The starting design is a 125-residue nanobody set against a bacterial DUF5615 domain-containing protein. Residues are numbered sequentially along each chain, not by an antibody scheme.

Target: MRIILDENVDRRLKRGFAEEYEVVTVAEVGWAGKKDGELLRLAEKDFDALVSTDRGIPHQQNLSRFDLAVVLLRAKSNALEDLVPLMDEVNASLGSLEPGPVVRVPRGDR

Starting design: QVQLQESGGGLVQAGGSLRLSCAASGRTDDIDSMGWFRQAPGKEREFVATITWSIGRSYYTDSVKGRFTISRDNAKNTVYLQMNSLKPDDTAVYYCAALALDDDDDSSNYGQYYWGQGTQVTVSS

The predicted pose of the binder on its target:
């Protein structure tokens, strides 16, 4: 499974992913500064999932048109220490991806 | 700090080939990826190709897939862009880019792009 981390995700979060996942960042692939629509079009070609903290993506884009899962991290901040606790649930969600464009972590009522 | 030196640009007829080289120097231990962007007159700089250091995977813009190949020499912190089947639309200044940590910036979590000076590629019909 190939995963791309959005520009706003701390690149050190890569180490929290399960070893079987290939994880890179938007910056590593040369796509820094791309607007969300263009990023999604580029990413769907080479990746299975985009991981982001940008809660606006589902409101700004019709995600159902992309062959790409979007995992939204809902932490109190973008700081690494606030993202790391989410990684067990992120890895579980990636291992059981269901039909549908958006997975929120933590889920629902948290 | 990372410094990038491109070479290999020039004038070539359509259908021809060129090989660009980019050597990184300075603080090269923290390079995450290297690649190529290009800028034609009156246009914005556009992504061409990258190769990641961690997994060695390459990514290409659609218009160059199957014609261009990016490769890396790990021992020399050097990347190459082999450009085959060149078209007039490939005419541009080609810039080497590297994503690396900035040693003066606590924002190292995201890295910073470093850029070469560019090398002109001109494809005549």
């Amino acid at each position: 499974m190939r995963i791309i981390l959005d520009e706003n995700v701390d690149r050190r979060l890569k180490r929290g992913f399960a070893e079987e996942y290939e994880v890179v960042t938007v910056a590593e692939v040369g796509w820094a500064g791309k607007k969300d629509g263009e990023l999604l079009r580029l990413a769907e070609k080479d990746f299975d999932a985009l991981v982001s903290t940008d809660r606006g993506i589902p409101h700004q884009q019709n995600l159902s048109r992309f062959d790409l899962a979007v995992v939204l991290l809902r932490a109190k901040s973008n700081a690494l220490e606030d993202l790391v606790p989410l990684m067990d649930e992120v890895n579980a969600s990636l291992g059981s991806l269901e039909p549908g464009p958006v997975v929120r972590v933590p889920r629902g009522d948290r | 700090q990372v410094q990038l030196q491109e070479s290999g640009g020039g004038l070539v007829q359509a259908g021809g080939s060129l090989r660009l080289s980019c050597a990184a120097s300075g603080r090269t231990d923290d390079i995450d990826s290297m690649g190529w962007f290009r800028q034609a007159p009156g246009k914005e700089r556009e992504f061409v190709a990258t190769i990641t250091w961690s997994i060695g995977r390459s990514y290409y813009t659609d218009s160059v897939k199957g014609r261009f190949t990016i490769s890396r020499d790990n021992a020399k912190n050097t990347v190459y862009l082999q450009m085959n089947s060149l078209k007039p639309d490939d005419t541009a200044v080609y810039y080497c880019a590297a994503l690396a940590l900035d040693d003066d910036d606590d924002s190292s979590n995201y890295g910073q792009y470093y850029w070469g000076q560019g090398t002109q590629v001109t494809v005549s019909s």

The binder gathers around the target's short helix from Val26 to Val29 and the loop after it, using all three CDRs and framework residues Phe37, Phe47 and Asp62. CDR2 also reaches target strand residues Arg2, Glu22 and Val24, while CDR3 lies along target Asn8 to Arg12. All structures and binding effects here are model predictions, and experiments might disagree. Each candidate is compared with the template, the best design so far.

The first candidate carries S33N and R57K. In CDR1, Ser33 hydrogen-bonds to the backbone of target Glu28; in CDR2, Arg57 forms a salt bridge with target Glu22, close to Arg2. The variant shows greatly reduced predicted binding. No reliable pose emerges. Asparagine may crowd the helix, or lysine may lack arginine's reach.

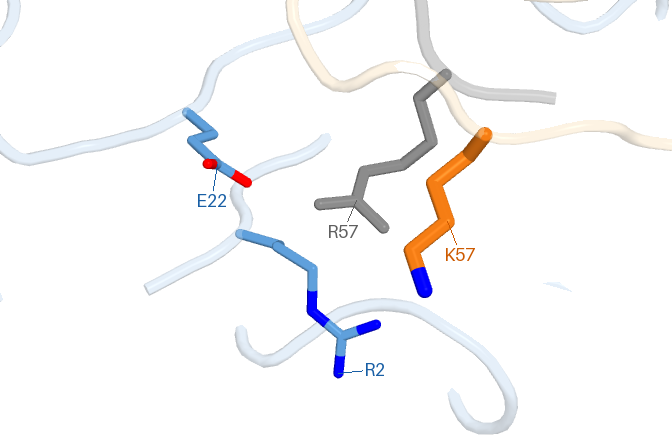
R57K beside target Arg2 and Glu22, with the old side chain gray, the new one orange and target residues blue. Dashes in these pictures mark polar contacts in a single prediction; the text goes by what most predictions agree on, which may be fewer bonds.

Next are Y59I in CDR2 and Y110L in CDR3. Tyr59 rests against target Val29, Asp46 and Phe47, and Tyr110 covers target Asn8 to Asp10. Under these mutations, computed affinity moves sharply downward. The complex becomes uncertain, perhaps because branched aliphatic side chains cannot replace broad rings with hydroxyl tips.

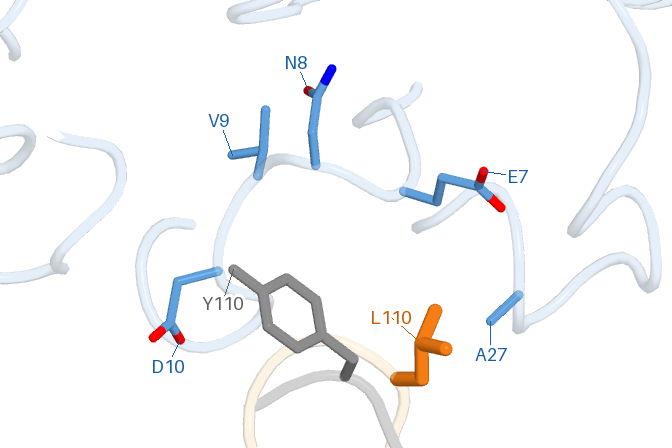
Y110L near target Asn8, Val9 and Asp10.

I55L and Y59N both alter CDR2, where Ile55 touches target Val24 and Tyr59 meets target Val29, Asp46 and Phe47. Once they are made, the binder is expected to grip far more loosely than the template. It has no dependable placement. Asparagine probably leaves the hydrophobic patch uncovered, though leucine may contribute.

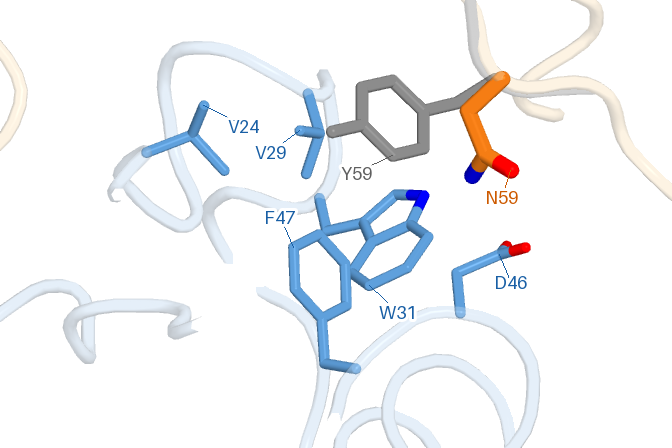
Y59N overlaid on the template's pose, near target Val29, Asp46 and Phe47.

S33G removes the side chain bonded to target Glu28, and L101V shortens a CDR3 residue lying against target Arg11. In their presence, predicted binding appears essentially unaffected. Gly33 loses contact, Val101 still meets Arg11, and binder Asp103 gains a salt bridge to that arginine. The serine's bond may be dispensable, or its loss offset. The template stays.

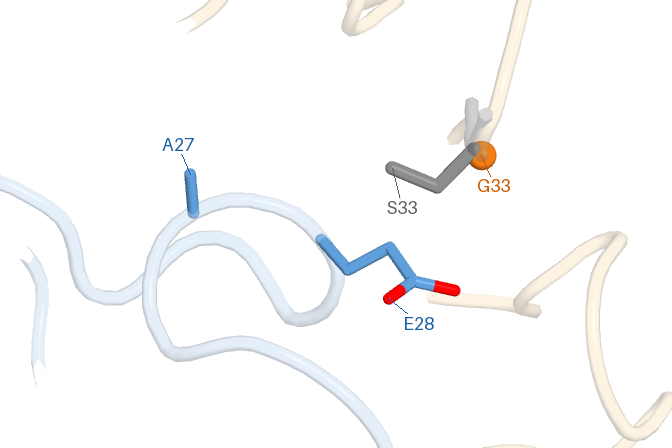
S33G beside target Ala27 and Glu28.

D32Y replaces a CDR1 salt bridge to target Arg11. Its partner, Y113W, enlarges a CDR3 tyrosine that touches target Ala27 and Ala32 and hydrogen-bonds to the Ala27 backbone. In this model, the pair appears to leave the binder much worse at binding. The pose is unresolved, and either larger side chain could be crowding the helix.

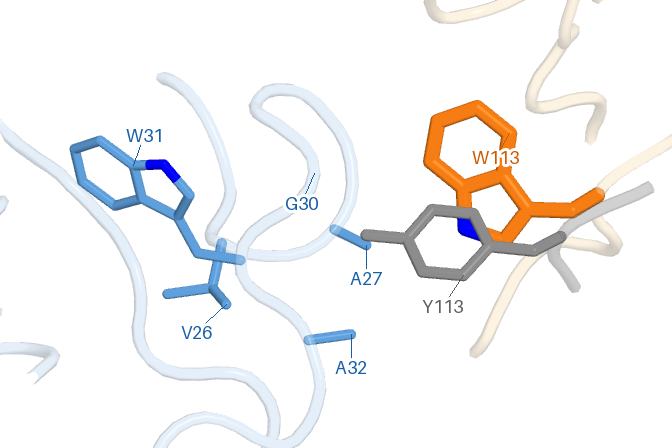
Y113W near target Ala27, Trp31 and Ala32.

L101V returns with N109Y. Leu101 contacts target Arg11, while Asn109 hydrogen-bonds to target Asp10, Arg12 and the Arg11 backbone. Together, the mutations probably improve binding in the model. Val101 keeps its contact, and Tyr109 leans on Arg12 without those hydrogen bonds. The asparagine's network thus seems replaceable, although the contacts do not explain the gain. This candidate becomes the template.

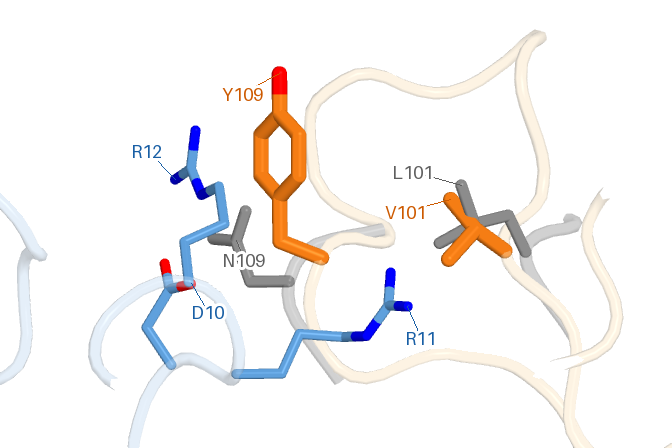
N109Y and L101V with target Asp10, Arg11 and Arg12.

D30S changes a CDR1 residue with no stable target contact, and Y113W again replaces the tyrosine at target Ala27 and Ala32. The variant shows severely reduced predicted binding. It cannot be placed reliably. Tryptophan, which is bulkier and lacks the hydroxyl, is the likelier cause, though an indirect effect of Ser30 remains possible.

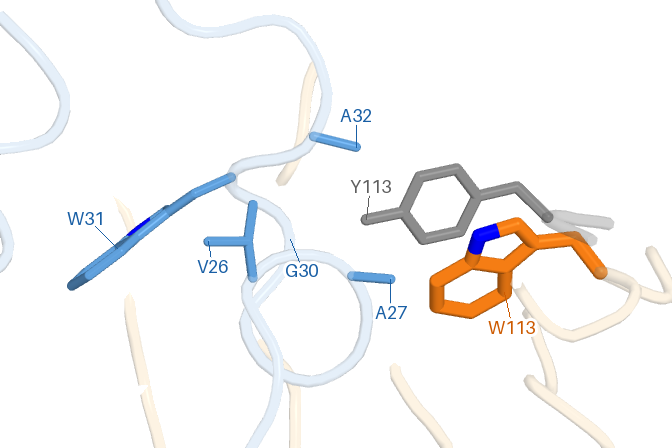
Y113W beside the target segment from Val26 to Ala32.

The next pair is D32P and I55T. Asp32 bridges to target Arg11, and Ile55 touches target Val24. Under these mutations, computed affinity moves upward. Pro32 settles against target Glu28 and Thr55 against Glu22, while binder Asp103 and Asp106 gain salt bridges to target Arg15 and Arg12, respectively. Proline may steady CDR1 while removing a negative charge near Glu28. Both mutations enter the template.

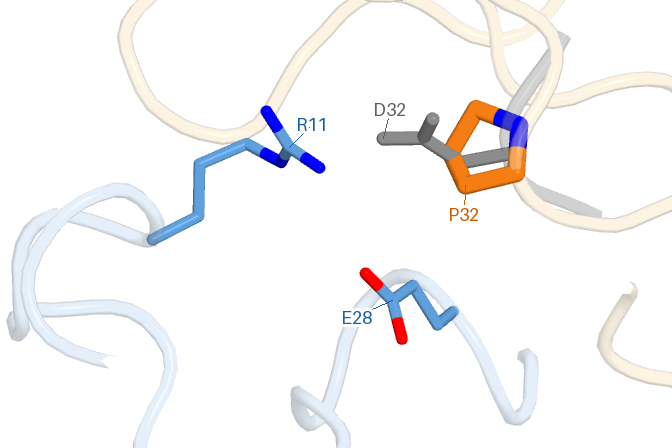
D32P with target Arg11 and Glu28.

L99V and Y113H shrink CDR3 residues at the central helix: Leu99 contacts target Ala27 and Glu28, and Tyr113 bonds to the Ala27 backbone. Once they are made, the predicted grip is looser than the template's. Val99 keeps its neighbors, but His113 disengages and binder Asp62 loses its salt bridge to target Lys45. Histidine is probably too short to substitute for tyrosine.

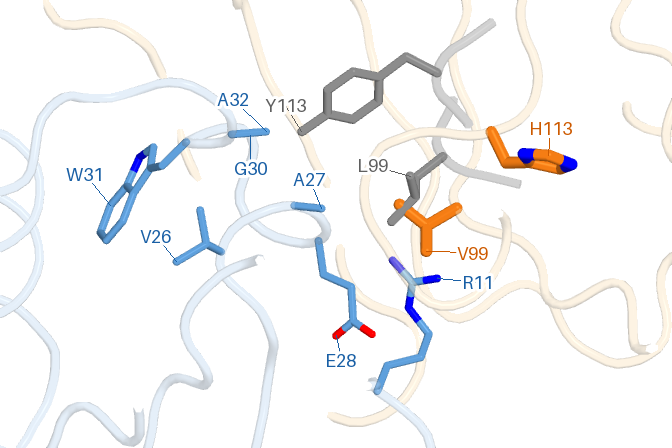
L99V and Y113H near target Ala27, Glu28 and Ala32.

L99G now accompanies Y113H, removing the leucine over target Ala27 and Glu28 along with the tyrosine's bond to Ala27. In their presence, modelled binding appears greatly diminished. No convincing complex forms. Only position 99 differs from the preceding candidate, suggesting that it needs a side chain to fill space or support CDR3.

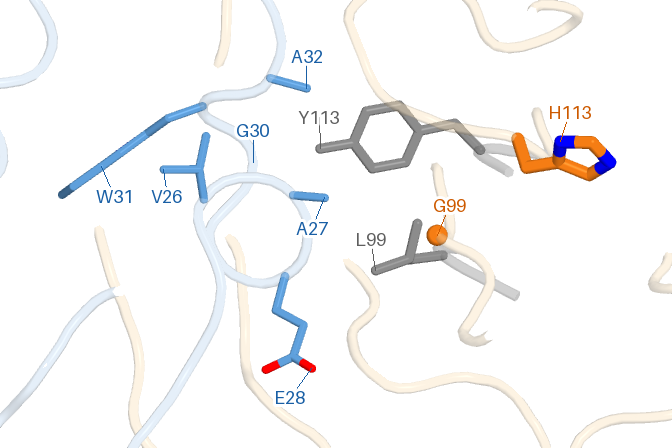
Y113H and L99G overlaid on the template's pose, near target Ala27, Glu28 and Ala32.

P32G and T52K change CDR1 and CDR2 residues that both touch target Glu28. In this model, they appear to leave the binder far worse at binding. Its position is undefined. Although lysine complements glutamate in charge, it may be too long here, and glycine may loosen CDR1.

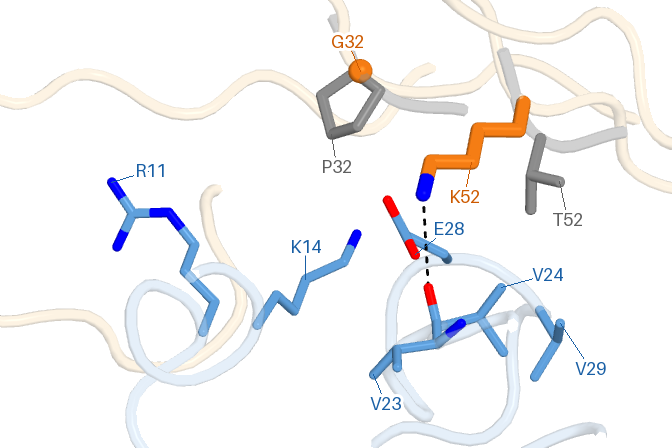
T52K and P32G near target Arg11, Val24 and Glu28.

T50M replaces a CDR2 threonine hydrogen-bonded to the backbone of target Val29, and D106Y removes the CDR3 salt bridge to target Arg12. The pair probably makes little difference to computed binding. Met50 spreads over target Val29 and Gly30, Tyr106 makes no lasting contact, and binder Tyr109 and Tyr110 gain contacts along target Val9 to Arg12. Added packing may balance the lost polar bonds. The template is unchanged.

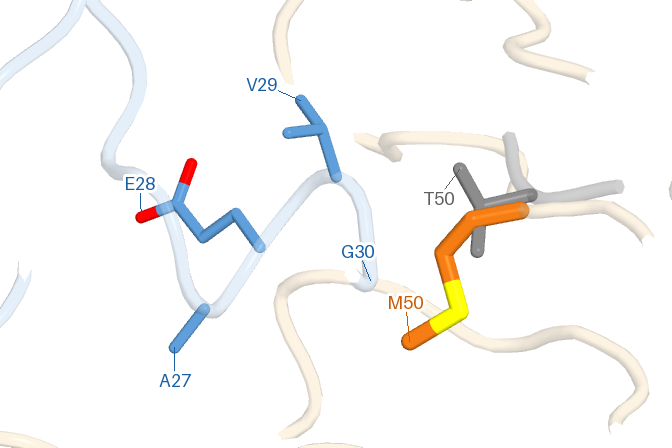
T50M beside target Val29 and Gly30.

S33E and Y113F each remove a hydroxyl from a residue bonded to the target backbone, at Glu28 and Ala27 respectively. The variant shows much weaker predicted binding. There is no trustworthy pose. Glutamate may crowd and repel Glu28, while phenylalanine keeps the ring but cannot donate the tyrosine's hydrogen bond.

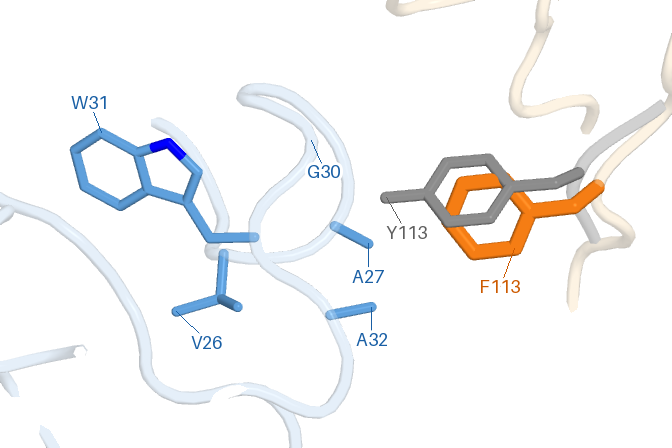
Y113F overlaid on the template's pose, near target Ala27 and Ala32.

With T55H and V101D, the residues replaced touch target Glu22 and Arg11, respectively. Under these mutations, computed affinity moves downward. His55 still meets Glu22 and Asp101 forms a salt bridge with Arg11, but binder Asp103 loses its bridges to target Arg11 and Arg15. The new acid may simply compete with its neighbor, though histidine's part is not separable.

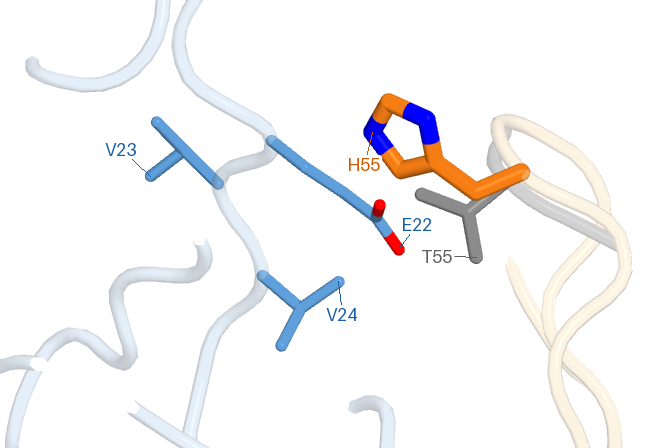
T55H near target Glu22, Val23 and Val24.

T52I and Y109S follow. In the template, Thr52 touches target Glu28 and Tyr109 rests on target Asp10. Once they are made, the binder is expected to grip more tightly. Ile52 reaches target Val24 as well as Glu28, Ser109 hydrogen-bonds to Asp10 and touches target Arg12, and binder Tyr110 gains contact with target Val9 and Asp10. Extra hydrophobic packing and a compact hydrogen-bond donor could both help. This becomes the template.

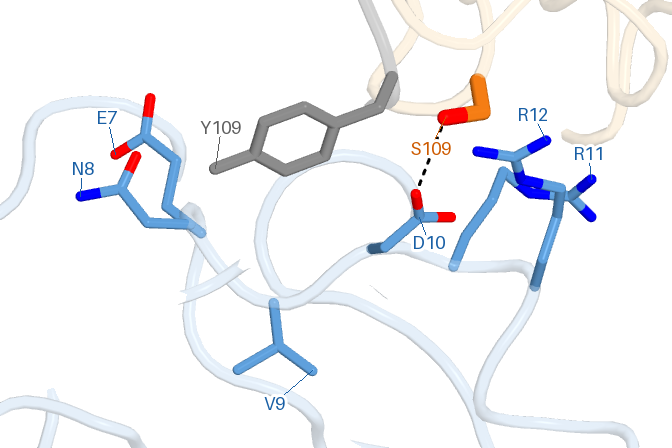
Y109S with target Asp10, Arg11 and Arg12.

P32W and V101F put aromatic rings where proline meets target Glu28 and valine meets target Arg11. In their presence, predicted binding appears strongly diminished. Trp32 reaches target Arg11, Lys14 and Glu28, and Phe101 stays on Arg11, but binder Asp103 loses its hold on target Arg12 and binder Thr50 shifts its hydrogen bond from target Val29 to Glu28. The bulk seems to disturb neighboring contacts.

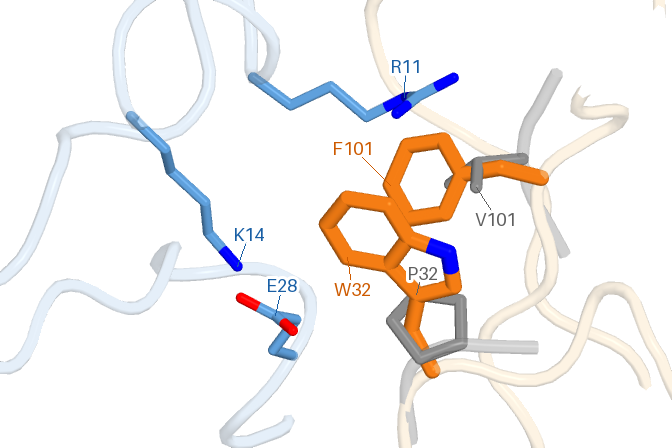
P32W and V101F with target Arg11, Lys14 and Glu28.

T50P and D106P replace the residues that hydrogen-bond to target Val29 and bridge to target Arg12. In this model, they appear to leave the binder worse at binding. Pro50 touches Val29 without the bond, Pro106 only grazes Arg12, and binder Asp103 and Ser109 also lose contacts with that arginine. Since methionine and tyrosine are tolerated at these positions, proline's backbone constraints are a plausible cause.

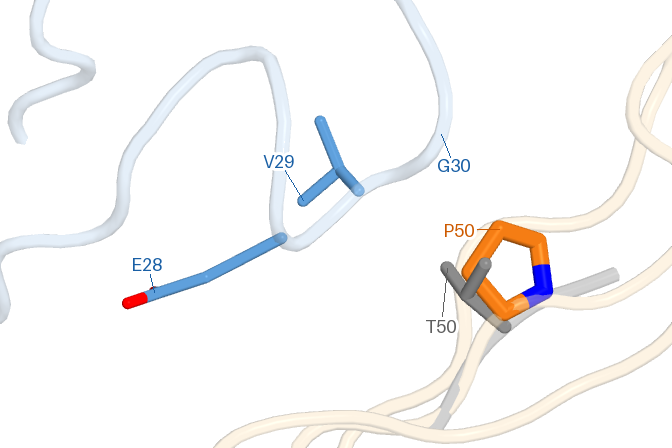
T50P near target Glu28, Val29 and Gly30.

S33E is paired with Y59F, changing the serine at target Glu28 and the tyrosine against target Val29, Asp46 and Phe47. The mutations probably impair modelled binding severely. No credible pose is found. Glu33 accompanies a similar collapse earlier, so this says little about whether Tyr59 needs its hydroxyl.

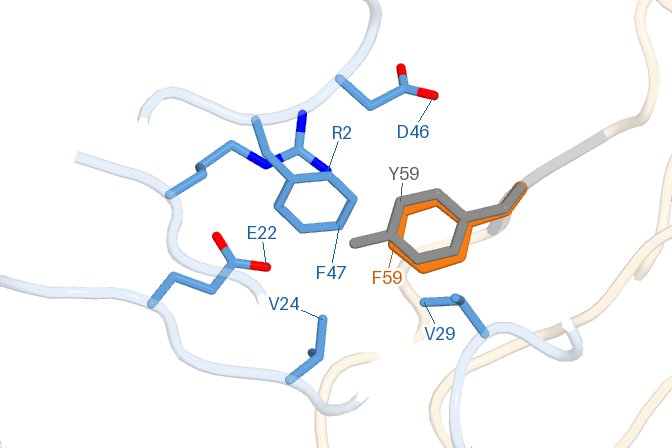
Y59F overlaid on the template's pose, near target Val29, Asp46 and Phe47.

The best design overall carries D32P, T52I, I55T, L101V and N109S. It is predicted to bind far better than the starting design, with a confidently modelled interface.

Final design: QVQLQESGGGLVQAGGSLRLSCAASGRTDDIPSMGWFRQAPGKEREFVATIIWSTGRSYYTDSVKGRFTISRDNAKNTVYLQMNSLKPDDTAVYYCAALAVDDDDDSSSYGQYYWGQGTQVTVSS

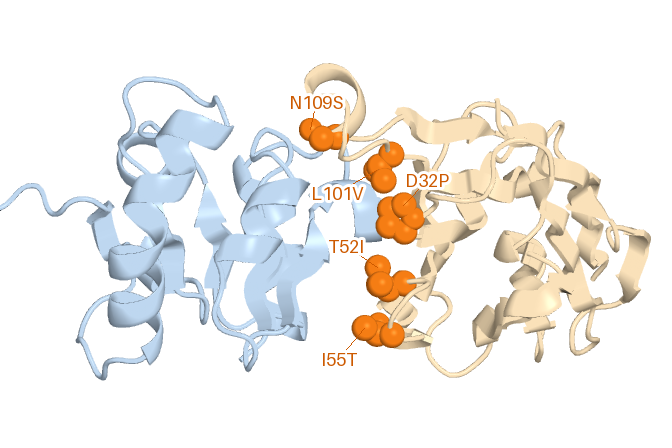
The final complex, with the target pale blue, the binder pale orange and side chains that differ from the start as orange spheres.

The predictions favor a close fit around target Ala27 to Trp31. On the binder, that means Tyr113 bonded to the Ala27 backbone, an aliphatic side chain such as leucine at 99, compact proline at 32, serine or glycine at 33, and threonine or methionine at 50. Framework Phe37 and Phe47 cover target Gly30, and Asp62 pairs with target Lys45, though none of these is varied. In CDR2, the favored arrangement has Ile52 spanning target Val24 and Glu28, Tyr59 over the target's Val29 and Phe47, and Arg57 paired with target Glu22.

At the target's basic helix of Arg11, Arg12 and Arg15, the predictions favor Asp103, supported by the more replaceable Asp106, with a modest hydrophobic residue at 101. Ser109 and Tyr110 suit the adjoining target loop from Asn8 to Asp10.

They disfavor large rings at binder positions 32 and 101, an acid at 33 or 101, lysine at 52, glycine at 99, prolines at 50 and 106, and replacing Tyr59 or Tyr113. Because the mutations come in pairs, most of these single-position preferences remain inferences.